# A helical minibinder against a carboxypeptidase regulatory-like domain

The target was a carboxypeptidase regulatory-like domain-containing protein from Bacteroidota, and the sequence used may be just one domain of it. Its site was a patch of strands and adjoining loops, faced by an 86-residue minibinder with two helices.

Target sequence: MKFTGIKLAAITFAAAGLFAFNSLRSGSIKGTVSPAEGGVRAWAESSTDTLRAPVINGSYEITDAKPGSYKVIIEAKPPYKNAAKDGITVTDGQAADAGEIKLEK

Starting binder: SEELERLEAELAELQREGEENFERFQVVNRLLSAAEDALAQVEPGSEAARAIEAEIQTLRAIKAGLLSEMLSLMDQISEVQEKISQ

Folding the sequences together gives this model.
């Protein structure tokens, strides 16, 4: 995919003033994956944020998560299929727990 | 074998495409964050506000495409990984 259809010049002029607004306290998203060896990465997607972290020993922690509502997506390896869980809410400075995501074949 | 080398090359290319897709997410998310902050600084209902809202709609459509591509790449990577494991 390319950004050829966007007018980037029209949007970018305010960038310097907006760094101050990015000082809000970030939270995190943690969770577990079973079986432990089935997950490769955890991804978190919200309206303004897209993050990832590796799954290590069945656990992950996605840091620097702006407050918001996230979809967590587990990138799995064969024979397991990718999985997702909606409705993970991060509040200012807080760790959100997505719980356990069980991978299926 | 030459078949394994071909599959590993295909996997590497898909992973590279995934990294490019992730970088595009970062750009669009920065633009969305900036646009939302700019919208908060202008008078609601003004011409400036409507222009910013239009740009937000465009950026959200682009992001929906990036998400669809990410999910597609994950499926393709899984398929190639399955072939390698056979």
């Amino acid at each position: 995919m390319k950004f050829t259809g966007i007018k980037l010049a029209a949007i970018t002029f305010a960038a310097a003033g907006l760094f101050a607004f990015n000082s809000l306290r970030s939270g995190s998203i943690k969770g577990t994956v079973s079986p432990a060896e089935g997950g490769v990465r955890a991804w978190a997607e919200s309206s303004t944020d897209t993050l990832r972290a590796p799954v290590i020993n069945g656990s992950y922690e996605i840091t620097d998560a702006k407050p918001g509502s996230y979809k967590v997506i587990i990138e799995a390896k064969p024979p397991y299929k990718n999985a997702a869980k909606d409705g993970i809410t991060v509040t200012d400075g807080q760790a959100a727990d997505a719980g356990e995501i069980k991978l299926e074949k | 074998s030459e078949e394994l080398e071909r599959l590993e090359a295909e996997l590497a290319e898909l992973q590279r495409e995934g990294e490019e897709n992730f970088e595009r997410f970062q750009v669009v998310n920065r633009l969305l964050s900036a646009a939302e902050d700019a919208l908060a600084q202008v008078e609601p209902g003004s011409e400036a506000a409507r222009a910013i809202e239009a740009e937000i709609q465009t950026l959200r459509a682009i992001k929906a495409g990036l998400l669809s591509e990410m999910l597609s790449l994950m499926d393709q990577i899984s398929e190639v990984q399955e072939k390698i494991s056979q």

The structures and binding effects described here may be plausible, but all were computed and none measured.

At the start, binder helix 1 lay along target residues 48 to 52: Glu19 formed a salt bridge with the target's Arg52, Phe22 rested against its Trp43, and Asn29 hydrogen-bonded to its Thr50. Helix 2 ran past the target's Glu45, Trp43, Ile73 and Pro78. Each step made one or two swaps in the best design so far and was compared with it.

## Helix 1 beside target Glu45 and Thr48

Step 1 combined R24M and L32P in helix 1, and the variant scored far below the starting design. Arg24 had touched the target's Met1, while Leu32 grazed its Ser47 and Thr48. The variant had no reliable binding pose. Proline disrupts helical hydrogen bonding, making it the likelier cause, though the swaps were not separated.

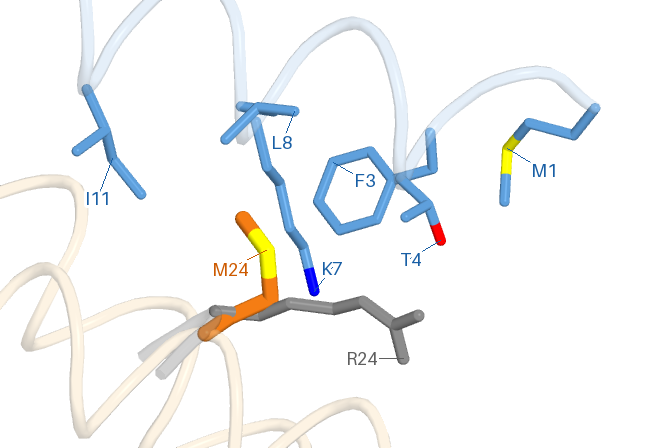
R24M near target Met1, Phe3 and Thr4, with the old side chain gray, the new one orange and target residues blue. In every panel, a dashed line is a polar contact in that particular model; the text counts only contacts that most of the models share.

Step 2 paired L32M with E82M, near the end of helix 2. This variant was predicted to bind more tightly and became the best design so far. Flexible Met32 settled against target Thr48, which leucine had only brushed, and Met82 kept glutamate's contact with target Pro78. Binder Phe25 also gained a contact with target Glu45. Either methionine could have been responsible.

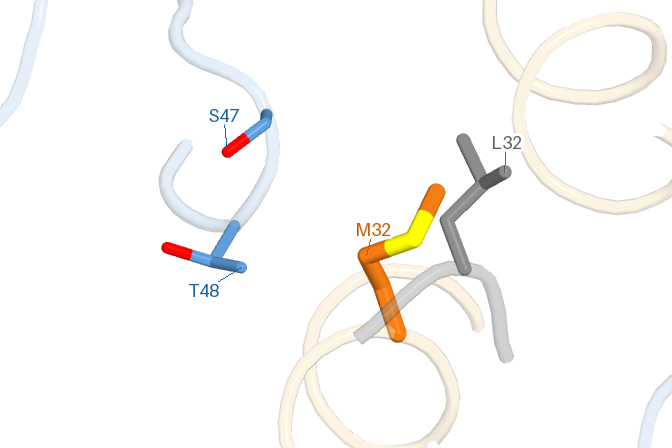
L32M beside target Ser47 and Thr48.

In step 3, F25Y in helix 1 was predicted to be strongly deleterious. Phe25 had lain against target Glu45 and Thr50, but with tyrosine no dependable pose emerged. Perhaps there was no room for a hydroxyl at the tip of a rigid ring.

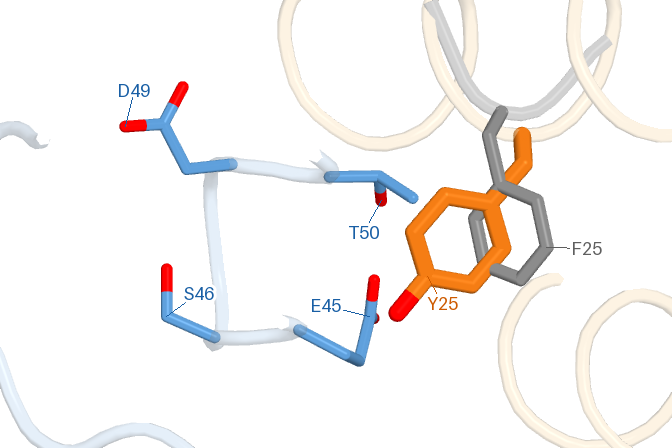
F25Y laid onto the earlier pose, with target Glu45, Ser46, Asp49 and Thr50.

Step 4 joined F25Y to L59F in helix 2, and the modelled interaction got much weaker. Leu59 had no regular target contact, and the pose was again uncertain. Tyrosine alone had done as much, so little could be learned about Phe59.

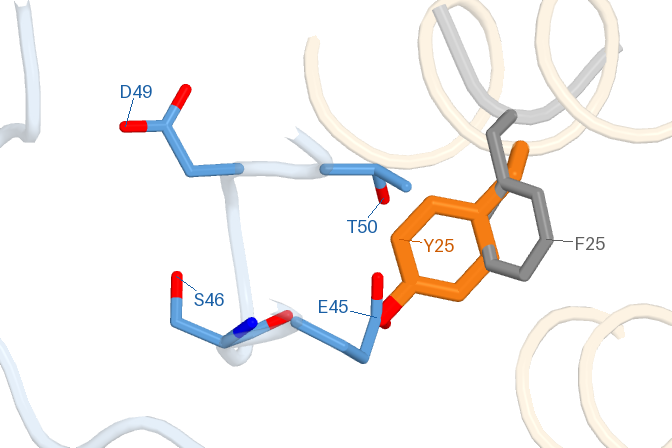
F25Y from the double swap, laid onto the earlier pose near target Glu45 and Thr50.

With F25K in step 5, the modelled interaction got stronger, and the lysine was carried forward. It kept the packing against target Glu45 and Thr50 and added a salt bridge to Glu45. A flexible chain with a positive tip apparently suited this acidic spot, even though binder Lys63 lost its hydrogen bond to the target's Ser47 backbone and binder Met74 left target Trp43.

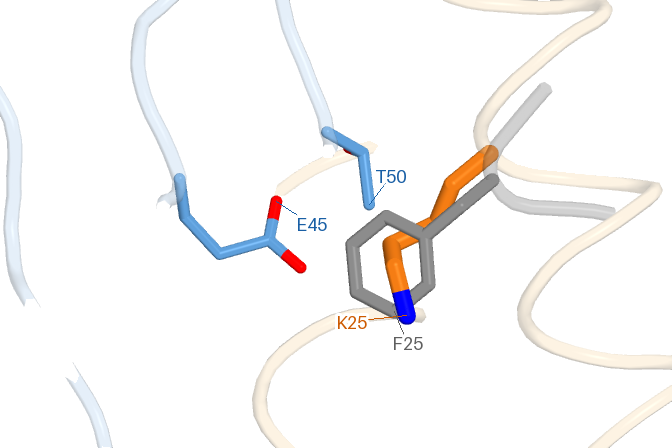
F25K with target Glu45 and Thr50.

Step 6, S33E in helix 1 with E55Q in helix 2, was predicted to be neutral. Ser33 had hydrogen-bonded to target Lys66; in a shifted pose, glutamate made a salt bridge there and touched target Thr48. Gln55 reached target Phe13, where Glu55 had had no steady partner. These added contacts brought no net gain, and neither swap was kept.

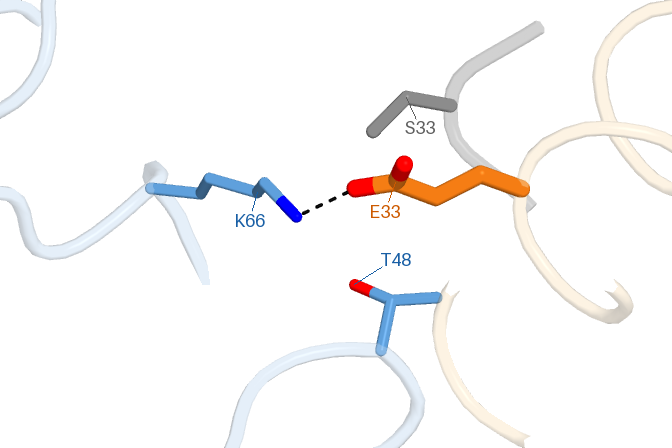
S33E with target Thr48 and Lys66.

## The margins of the interface

E69K, in helix 2, scored level with the best design so far in step 7 and was not adopted. Neither side chain held a steady target contact. The pose moved: binder Ile62 met target Phe3 and Lys63 regained the Ser47 backbone, while Lys25 stopped packing on Glu45.

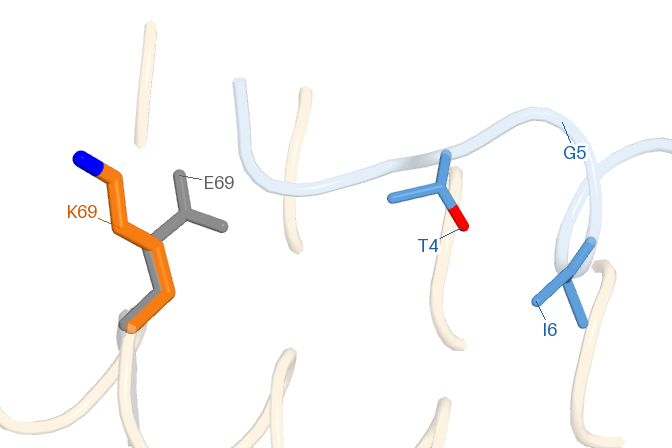
E69K near target Thr4, Gly5 and Ile6.

Step 8 tried E69Y, which was also predicted to be neutral and was set aside. The pose shifted, but the ring found no lasting partner, suggesting that position 69 lay outside the working interface.

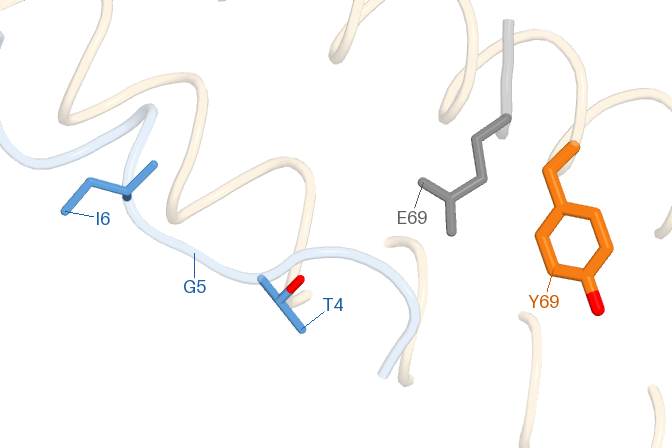
E69Y near target Thr4, Gly5 and Ile6.

In step 9, L14D and D37V left the modelled interaction essentially unchanged. Neither helix 1 position engaged the target consistently before or after, which probably explains why moving a negative charge between them mattered little. Both were dropped.

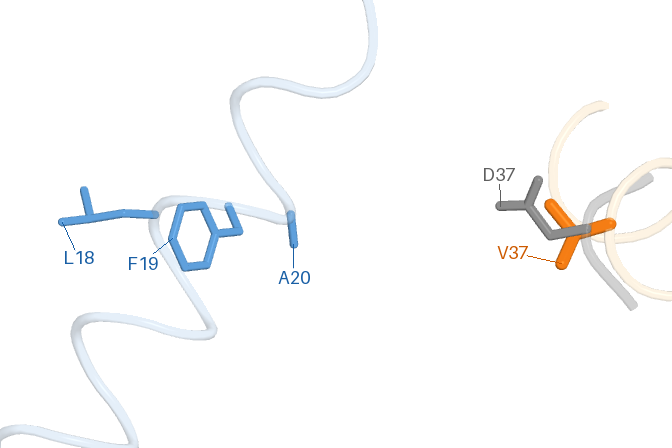
D37V near target Leu18, Phe19 and Ala20.

## The faces over target Thr50 and Pro78

Step 10 combined Q26F in helix 1 with E69N, and the variant was predicted to bind far more weakly. Gln26 had hydrogen-bonded to the target's Thr50 backbone, whereas phenylalanine made no steady contact. As the pose changed, binder Lys25 and Met32 lost their packing on Glu45 and Thr48, although Lys63 reached Ser47 and Met82 reached Pro79. Asn69 remained unengaged, so suspicion fell on the bulky ring, without proof.

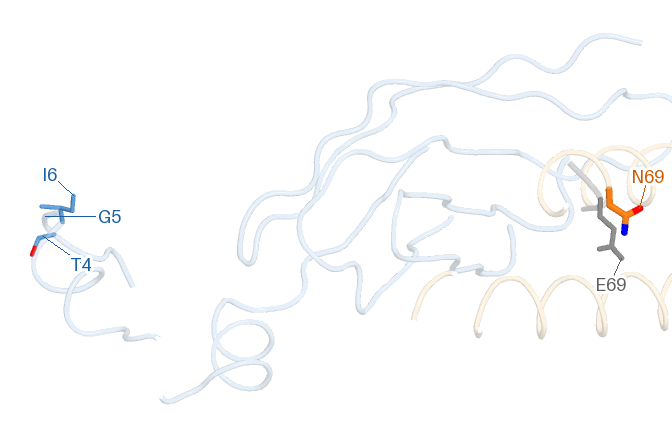
E69N near target Thr4, Gly5 and Ile6.

K25I, in step 11, scored below the best design so far. Isoleucine still touched target Thr50 but lost both the packing and the salt bridge with Glu45. In the altered pose, binder Met74 traded target Asn82 for Trp43. The result supported the inference that position 25 benefited from reach and positive charge.

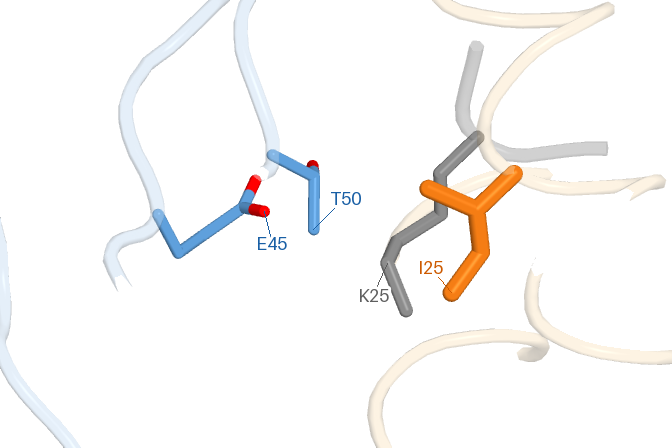
K25I with target Glu45 and Thr50.

Step 12 brought together E69R and M82D, with no real change in the modelled interaction, and neither was retained. The pose shifted, Arg69 found no steady partner, and Asp82 touched target Pro78 as methionine had. That contact did not seem to require a hydrophobic side chain.

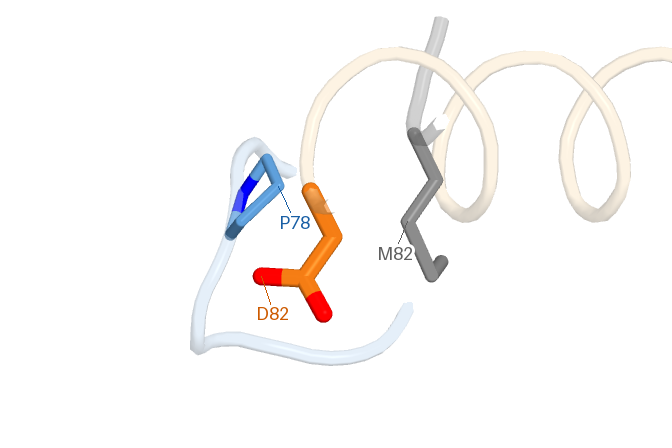
M82D beside target Pro78.

The helix 1 pair E17F and K25I was predicted to be deleterious in step 13. Position 17 stayed clear of the target with either residue, and the contact changes repeated those of step 11. Losing the bridge to target Glu45 was probably explanation enough.

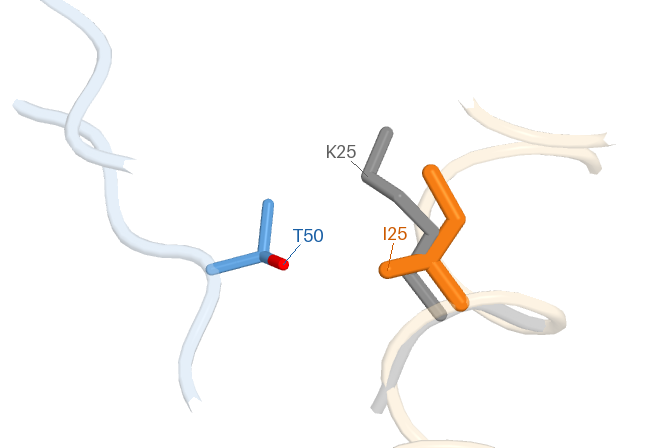
K25I beside target Thr50, with the old binder laid onto the new pose.

## Helix 2 across the target's strands

In step 14, L67R scored far below the best design so far. Leu67 had packed against target Glu45, and the arginine variant could not be placed with confidence. Although arginine might have paired with that glutamate, its length, or its charge near target Lys71, may have been hard to accommodate.

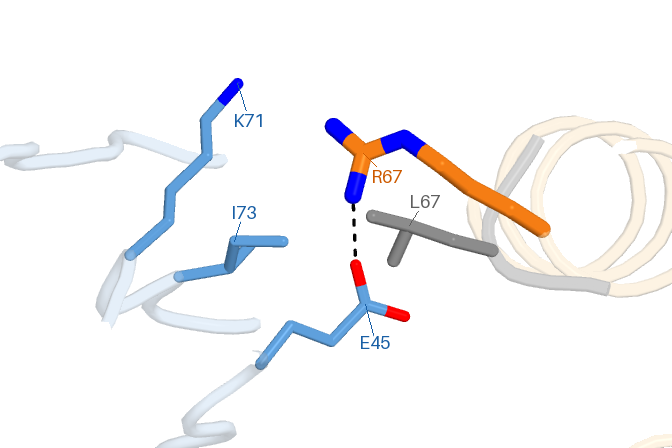
L67R among target Glu45, Lys71 and Ile73.

Step 15, L59Q, was predicted to be neutral and was not kept. Leucine had made no steady contact, and polar glutamine only skimmed the target's hydrophobic Ile6 and Leu8. Binder Met32 lost its contact with Thr48 at no evident cost.

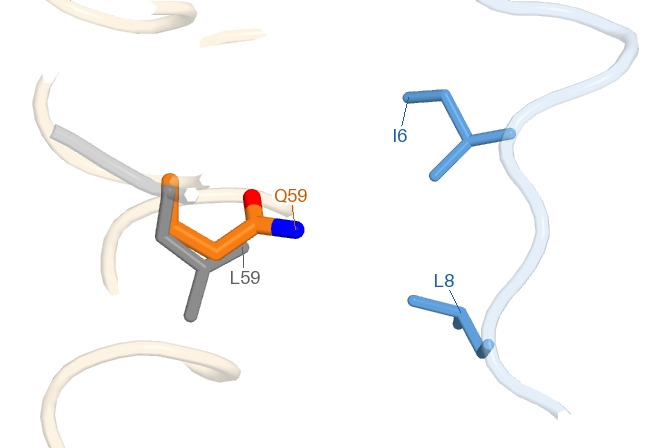
L59Q near target Ile6 and Leu8, with the old binder laid onto the new pose.

With K63N and L71W in step 16, the modelled interaction got weaker. Lys63 had hydrogen-bonded to the target's Ser46 backbone, and the shorter asparagine bonded to that of Ser47 instead. Trp71 kept leucine's contact with target Ile73 and added Lys71. The pose shifted, and binder Met74 gained Trp43 and a backbone hydrogen bond to Asn82 but lost its packing on Glu75 and Asn82. Binder Lys25 also stopped packing on Glu45. Neither swap could be blamed individually.

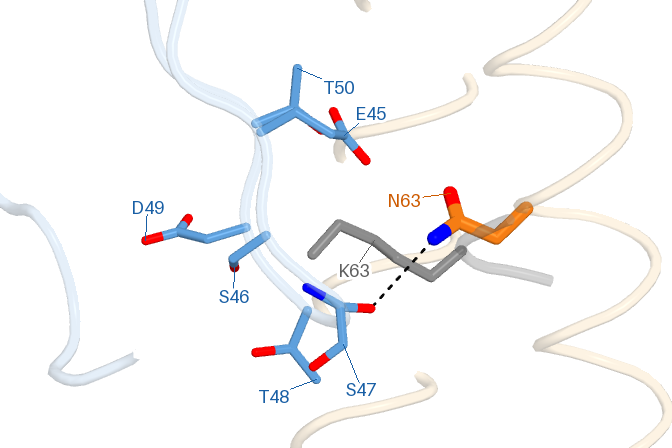
K63N beside target Glu45, Ser46 and Ser47.

Step 17 combined M32L with M74W; the variant was predicted to bind more tightly and became the best design so far. Restored Leu32 only grazed target Ser47 and Thr48. Trp74 kept methionine's contacts with target Ile73, Glu75 and Asn82 and added Trp43. In the new pose binder Ser78 met target Pro78, while Gln26 lost its hydrogen bond and Lys25 its packing on Glu45, though the salt bridge survived. The broad indole plausibly covered the strands better, but it was never tested alone.

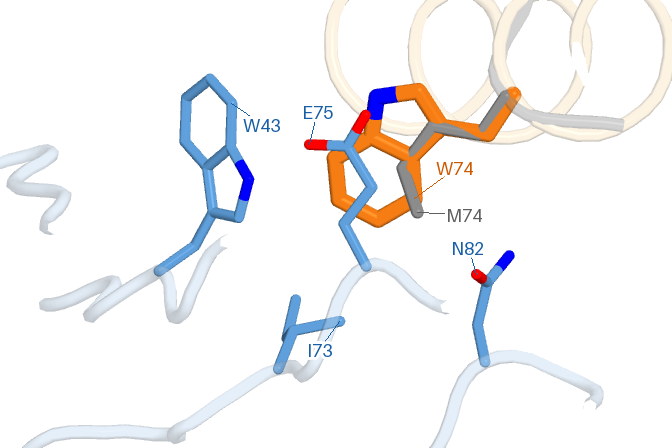
M74W with target Trp43, Ile73, Glu75 and Asn82, with the old binder laid onto the new pose.

## Helix 1 along target Thr48 and Thr50

S33A, in step 18, scored about the same as the best design so far and was left out. Both small side chains rested on target Thr48, so the serine hydroxyl appeared dispensable in this pose.

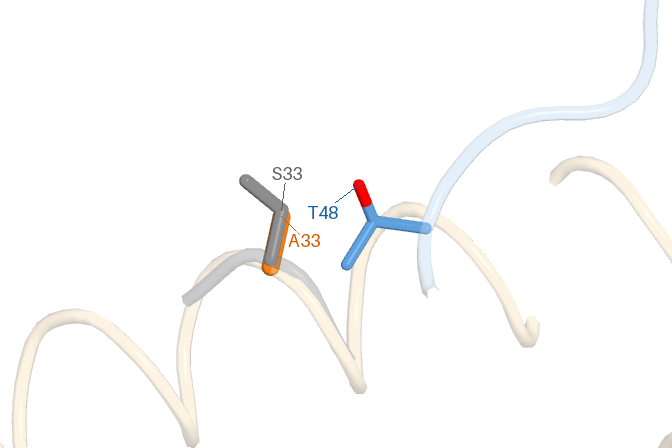
S33A beside target Thr48.

Step 19, Q26L with Q41L, was predicted to be neutral, and neither swap was adopted. Position 26 made only glancing contact with target Thr50 before and after, position 41 had no steady partner, and binder Ser33 slipped off Thr48. Gln26 had already lost its hydrogen bond, which may be why leucine cost nothing.

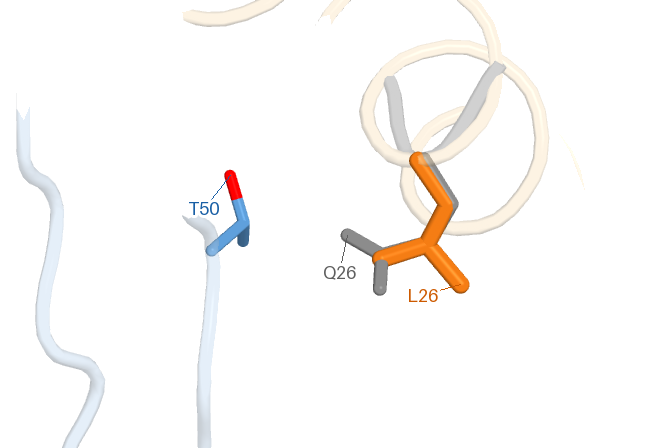
Q26L beside target Thr50.

## What the target favored

The overall best design came from step 17. It differed from the start by F25K, M74W and E82M, had a confidently modelled interface and was predicted to bind far more tightly.

Final binder: SEELERLEAELAELQREGEENFERKQVVNRLLSAAEDALAQVEPGSEAARAIEAEIQTLRAIKAGLLSEMLSLWDQISEVQMKISQ

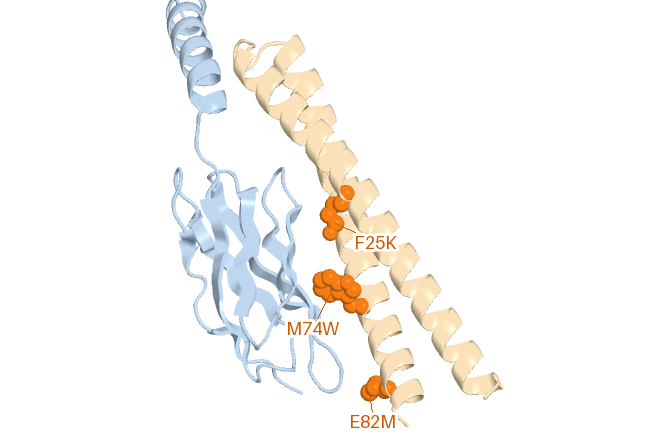
The final complex, with the target pale blue, the binder pale orange and side chains that differ from the start as orange spheres.

On helix 1, the predictions favored a long, positive side chain at position 25 to pair with target Glu45. On helix 2, they favored a broad aromatic at 74 over target Trp43, Ile73, Glu75 and Asn82, although that evidence came from a double swap.

The modelled interface also rested on binder residues that were never varied: acidic Glu19 at target Arg52, hydrophobic Phe22 and Met70 on Trp43, and polar Asn29 at Thr50. Binder Lys63 donated hydrogen bonds to the Ser46 and Ser47 backbone, while Ser78, Gln81 and Met82 lay against target Pro78. Positions 33, 59, 69 and 82 each tolerated different side chains.

The predictions argued against tyrosine or isoleucine in place of Lys25, and against arginine in place of Leu67. With less certainty, since the swaps came in pairs, they also disfavored proline at 32, phenylalanine at 26, and asparagine at 63 together with tryptophan at 71.